The target is a bacterial DUF433 domain-containing protein.

Target sequence: MSRLERIVIDPEVVHGRPRVRGTRMRVTDVLSLLAAGAAESEILQNYPYLTADDIKACLEYAAAQADHAVLIAS

Starting minibinder sequence: SPPSPEEREERRRRIEEGSEKARELRRLYERYEETGSPEALEEYRRFVEENRGAFRDMLLAIAESLPEELREEMGEEILAAADRAALQ

Folding the sequences together gives this model.
């Protein structure tokens, strides 16, 4: 499964915000943990339903949003 | 070294703001896809231009927040996306 396939948007789950497939953990929840200074291992320990690939998927998703804006606006 | 409480709050604010702007952008694009309206496309393009800084600031905050292992693997990708968001 490609990393971006790990991120899903469902209007009925977490108010339609992007989340890790199979969880209620939003992309912004993961990014906020990183912003608060959490190490990758600390996140995986505290949220055992997440994988390292899920964390990397959140980062790729954030970058892809910016690329989409650039491509469409040009 | 760990970020100060002030740095943590500022990074969270930039990430939250950029993420909400990205959600609005997606809604504007979806409206354009549904209608095919030139006015909807223009609204989308104007929103991008008005908010390039917020997208860049979000991605920079993310890059600054990466622990060493993630920074080594993904830092260049995130920074490159921030650069593209700032440029035409």

Every structure and outcome here is a computed prediction, and none rests on a binding measurement.

In what direction, if any, would the binder replacement A81W move binding to the target? Sharply downward, by prediction. A81, in the binder's third helix, rests against the target's A63, and with tryptophan there the complex cannot be modelled with confidence. Two facing alanines probably leave too little room for a large ring. The starting design remains the reference, the best design so far, on which each round builds.

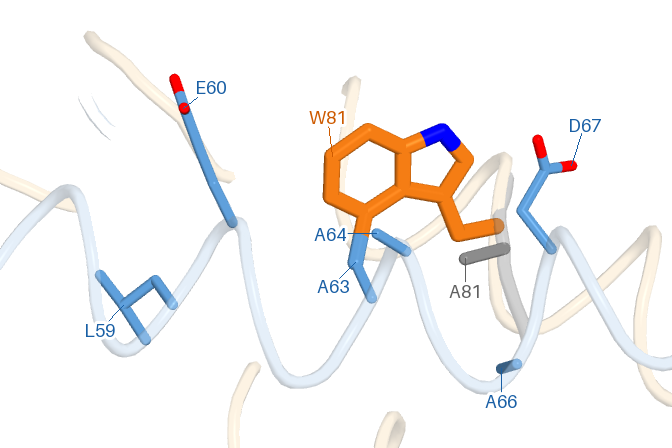
A81W near the target's L59, E60, A63, A64, A66 and D67, with the old side chain gray, the new one orange and target residues blue. In every panel, a dashed line is a polar contact in that particular model; the discussion ignores those that don't recur across predictions.

Is there any binding benefit from E73L+A85S? None; the pair is a large predicted liability and is dropped. In the third helix, E73 forms salt bridges with the target's R3 and K56, while A85 only grazes its A66 and V70. The variant has no reliable placement on the target. Losing the negative charge is a plausible cause, but this round cannot separate the two replacements.

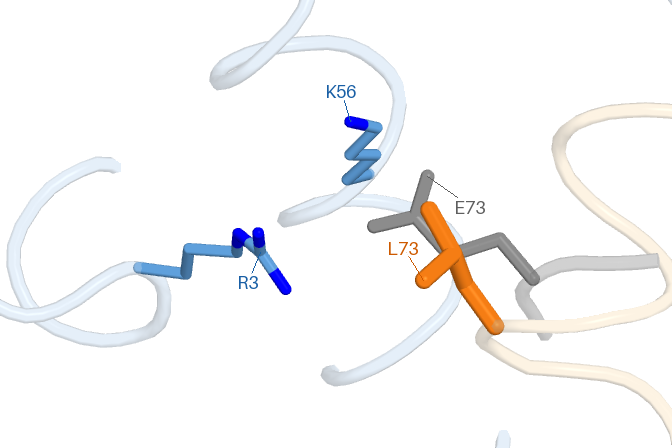
E73L beside the target's R3 and K56.

Hypothetically, would E20Q+L59M make this binder worse at binding the target, or better? Neither, in the prediction, so the reference stands. Making position 20 in the first helix neutral removes its salt bridge to the target's R17, but the binder's E16 takes up that partner. In the second helix, methionine at 59 keeps leucine's contact with the target's A62 and also reaches A63 and A66. The effects may each be small, or may cancel.

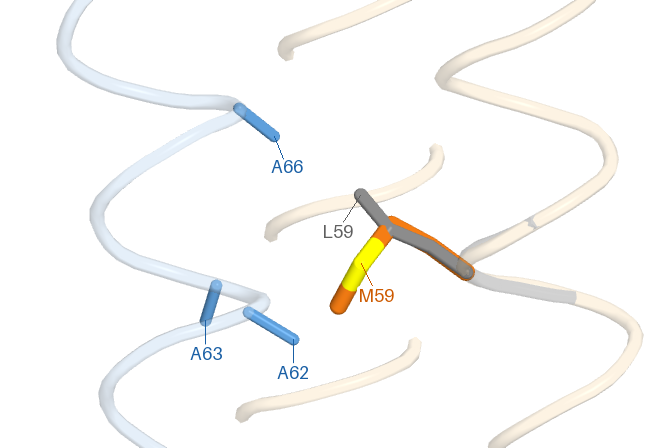
L59M with the target's A62, A63 and A66.

Would the binder bind better or worse after L25A? Better, as modelled. L25 in the first helix leans on the target's A69, which alanine hardly reaches. However, the binder's Y44 gains a hydrogen bond to the backbone of that same A69, along with contact with the target's A73. Trimming the leucine may let the second helix settle closer. L25A joins the reference.

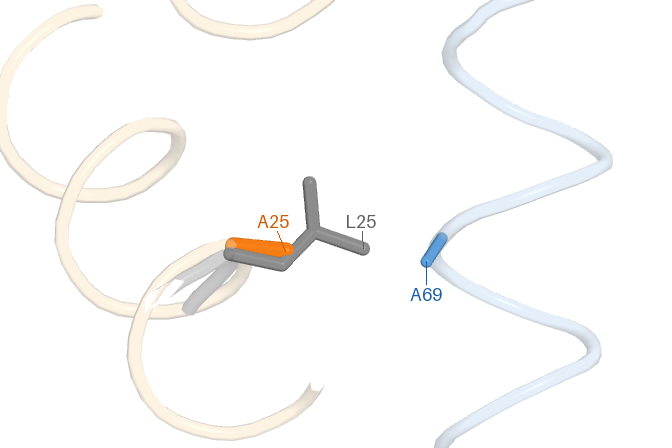
L25A next to the target's A69.

Is the R45K variant going to bind the target worse? No, it is expected to bind about equally and is not adopted. Arginine and lysine at this second-helix position both lie against the target's A73. Each offers a long, positively charged side chain, and the contact apparently does not need arginine's particular tip.

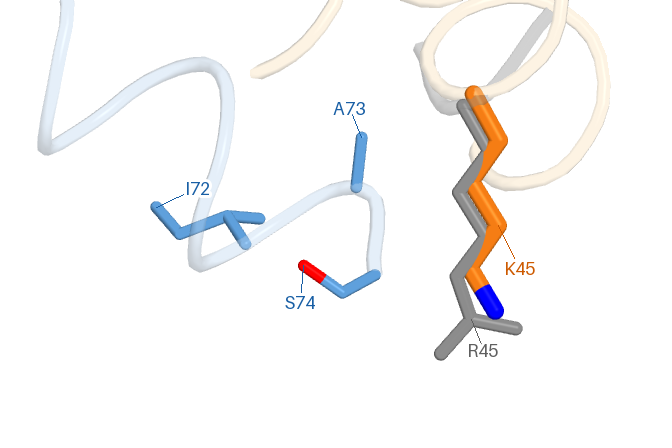
R45K alongside the target's I72, A73 and S74.

Which way, if at all, would P67L+E73R move binding? Far downward, the prediction says, and both replacements are discarded. P67, in the loop between the second and third helices, nestles against the target's L34 and A39, and E73 pairs with its R3 and K56. No trustworthy complex emerges for the variant. Leucine could disturb the loop, and arginine could repel those positive target residues, but this round does not tell the two apart.

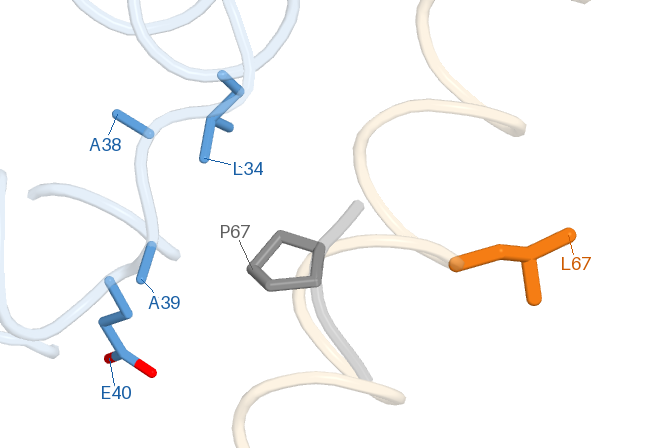
P67L, with the variant laid onto the earlier design's pose, near the target's L34, A38, A39 and E40.

Does Y44R bring any binding benefit? No benefit and no harm are predicted, so tyrosine stays. Arginine at this second-helix position preserves the hydrogen bond to the backbone of the target's A69 and the contact with I72. Both it and the binder's R45 lose touch with the target's A73, and the binder's R26 leaves the target's I9. A long side chain that donates a hydrogen bond seems sufficient, with or without a ring.

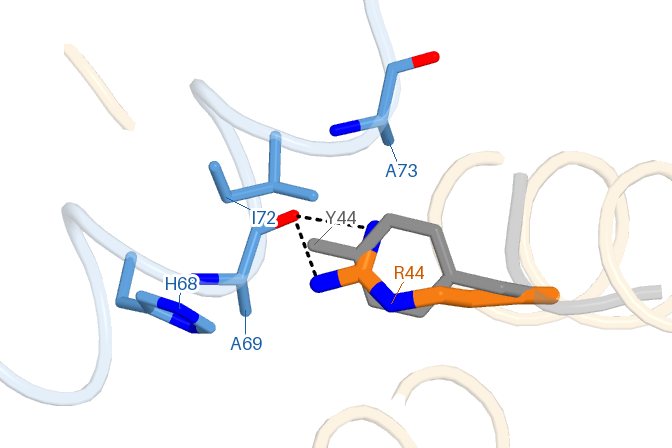
Y44R with the target's H68, A69, I72 and A73.

Hypothetically, would E16Q make binding worse or better? Neither, by computation, and the reference is unchanged. E16 in the first helix only brushes the target's R26, T28 and S32, and glutamine still skims the last two. With no firm salt bridge here in the reference, removing the charge probably costs little.

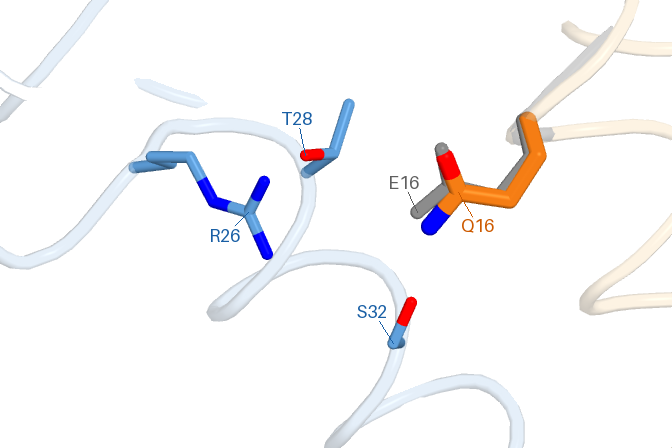
E16Q near the target's R26, T28 and S32.

Would the binder bind better or worse after E69Q? It is predicted to be similar, and the replacement is not kept. E69, early in the third helix, sits near the like-charged E40 of the target. Glutamine removes that apparent conflict but makes only glancing contact. The repulsion may be weak to begin with, perhaps screened by water.

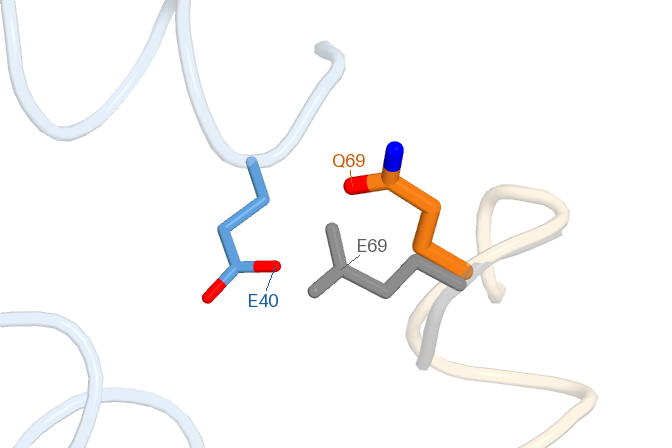
E69Q beside the target's E40.

Is the M74W variant going to bind the target worse? Yes, it is modelled as worse, so methionine remains. Both side chains at this third-helix position lie against the target's K56, L59 and E60. With tryptophan, the binder's R12 reaches the target's S32 and its E16 pairs with the target's R26. Meanwhile the binder's R26, L59 and E73 lose close contact with the target's I9, A62 and K56, respectively. The rigid ring may shift a fit that flexible methionine accommodates.

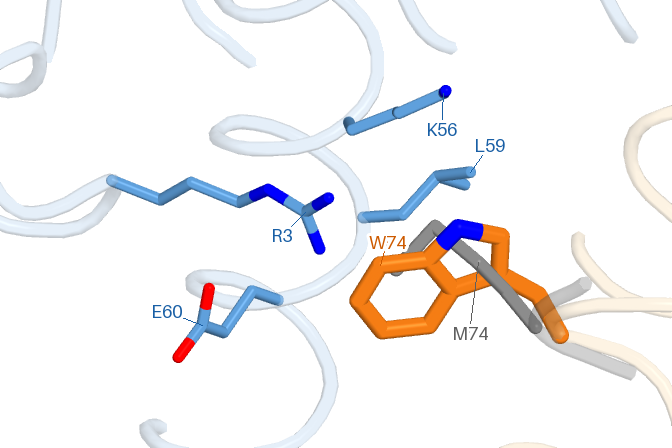
M74W among the target's R3, K56, L59 and E60.

In what direction, if any, would S19L move binding? Upward, according to the prediction. Serine in the first helix scarcely reaches the target's T28, whereas leucine fits against both T28 and A62, plausibly filling a gap with nonpolar surface. The binder's R12 and M58 also gain contact with the target's S32 and A62, respectively. The binder's R26 trades the target's I9 for a hydrogen bond to Q65, and its R23 loses a hydrogen bond to the backbone of the target's H15. S19L is carried forward.

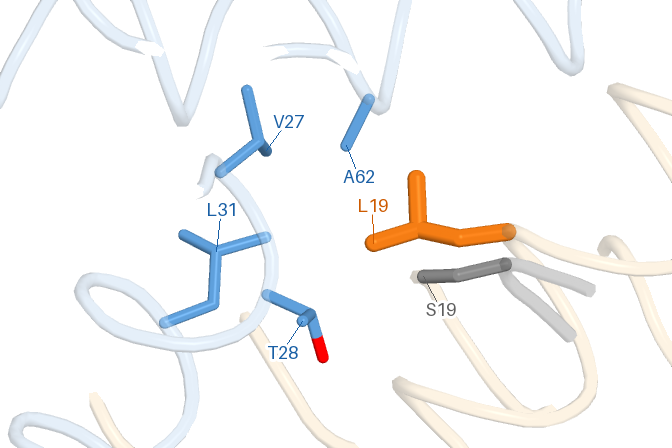
S19L with the target's V27, T28, L31 and A62.

Is there any binding benefit from P67L alone? None; it is a severe predicted liability, and proline stays. The loop proline touches the target's L34 and A39, while the leucine variant cannot be placed with confidence. Proline's compact ring restricts the backbone and may hold the turn in shape. Since P67L suffices for such a loss here, the earlier pair says little about E73R.

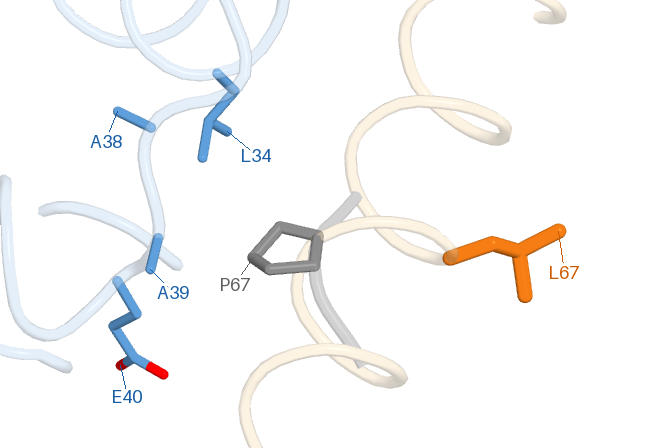
P67L, with the variant laid onto the earlier design's pose, by the target's L34, A38, A39 and E40.

Hypothetically, would A22L+E76P make this binder worse at binding the target, or better? Better, as computed, and both enter the reference. In the first helix, leucine at 22 keeps alanine's contact with the target's Q65 and extends to A66. Position 76 in the third helix has no lasting target contact before or after. The binder's V48 and F55 now meet the target's V70, while its P3, L19 and R26 let go of the target's G37, A62 and Q65, respectively. Added nonpolar contact is a plausible explanation, but neither replacement is tested alone, and proline could act through the helix's shape.

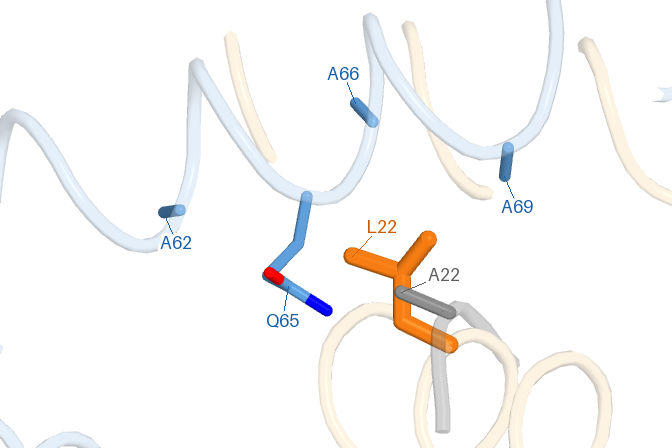
A22L against the target's A62, Q65, A66 and A69.

Would the binder bind better or worse after R23D+M58Y? Worse, the model suggests, so neither is kept. In the first helix, aspartate at 23 turns a like-charge encounter with the target's R17 into a salt bridge, but the binder's E20 loses its own bridge to R17. In the second helix, tyrosine at 58 touches the target's A62 as methionine does, while the binder's L59 slides from the target's A62 and A63 to A66. The new charge pair may merely replace the old one, and the ring may crowd its neighbor; either replacement could be responsible.

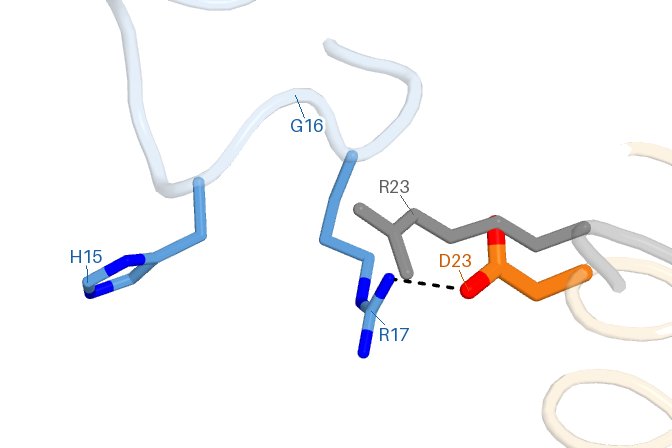
R23D near the target's H15, G16 and R17.

Is the R8G+R45F variant going to bind the target worse? No, about equally by prediction, and the reference holds. Glycine in the first helix gives up R8's contact and backbone hydrogen bond with the target's A36, leaving a faint touch on A35, but the binder's P3 now meets the target's A36 and G37. Phenylalanine at 45 keeps the contact with the target's A73. Neither arginine appears essential, though gains could mask losses.

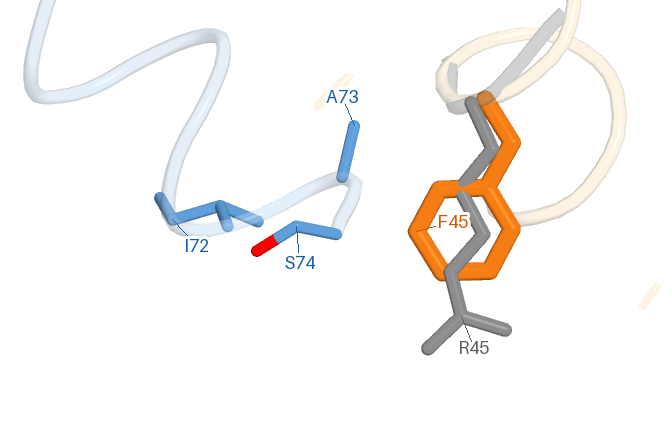
R45F beside the target's I72, A73 and S74.

Which way, if at all, would E73D move binding? Neither way; predicted binding stays put, and glutamate is retained. The shorter aspartate keeps the salt bridge to the target's K56 but loses the one to R3 and the snug fit against K56. Elsewhere, the binder's R26 gains hydrogen bonds to the target's Y61 and Q65, and its P67 regains the target's A39. Keeping a negative charge near K56 may matter more than side-chain length.

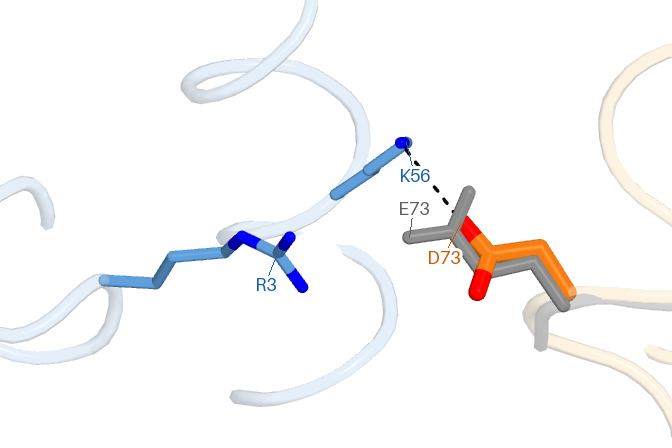
E73D with the target's R3 and K56.

Does M58I offer any binding benefit? None; it is a major predicted liability and is left out. Methionine in the second helix reaches the target's A62, whereas isoleucine holds no consistent target contact. The binder's R8 also loses its hydrogen bond to the backbone of the target's A36, and its F55 parts from the target's V70, although its P67 gains the target's A39. Isoleucine is shorter and branches close to the backbone, so it may both fall short and disturb the surrounding fit.

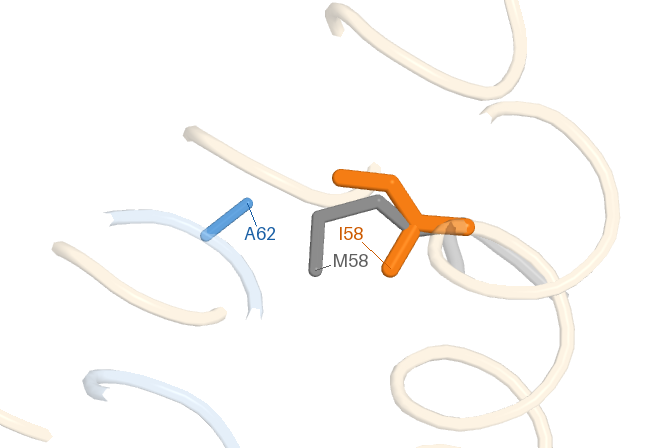
M58I near the target's A62.

Which design comes out best overall? The one carrying S19L+A22L+L25A+E76P, which has a confidently modelled interface and is predicted to bind far better than the starting design.

Final sequence: SPPSPEEREERRRRIEEGLEKLREARRLYERYEETGSPEALEEYRRFVEENRGAFRDMLLAIAESLPEELREEMGPEILAAADRAALQ

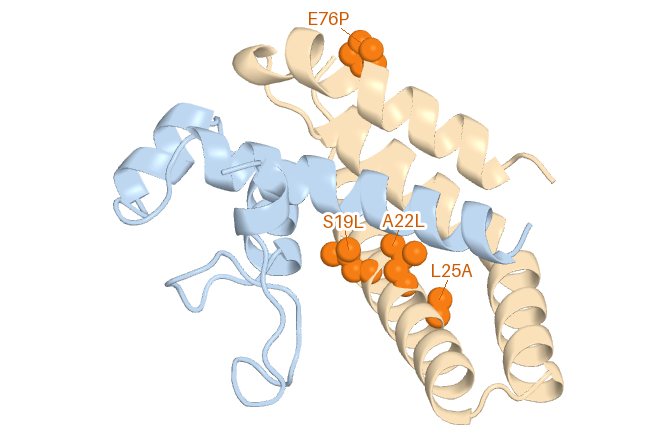
The whole final complex, with the target pale blue, the binder pale orange and the side chains that differ from the start as orange spheres.

What, then, does this target want from a binder? The predictions favor closely fitted nonpolar side chains along its helices. In the binder's first helix, that means leucine at 19 against the target's T28, a small residue at 25, and possibly leucine at 22, tested only with E76P. They also favor methionine at 58 against the target's A62, proline at 67 against L34, flexible methionine at 74 against K56, L59 and E60, and little bulk at 81 opposite A63. The binder's I15, V48, F55, I62 and I78 add nonpolar contact, though none is varied.

Among polar contacts, the predictions are consistent with an acid at binder position 73 facing the target's K56, and a long hydrogen-bond donor at 44 facing the backbone of its A69. Binder positions 16, 45 and 69 tolerate the replacements tried, and relieving a like-charge pair brings no predicted gain in either round that does so. The predictions weigh against tryptophan at 74 or 81, isoleucine at 58, and leucine in place of the loop proline.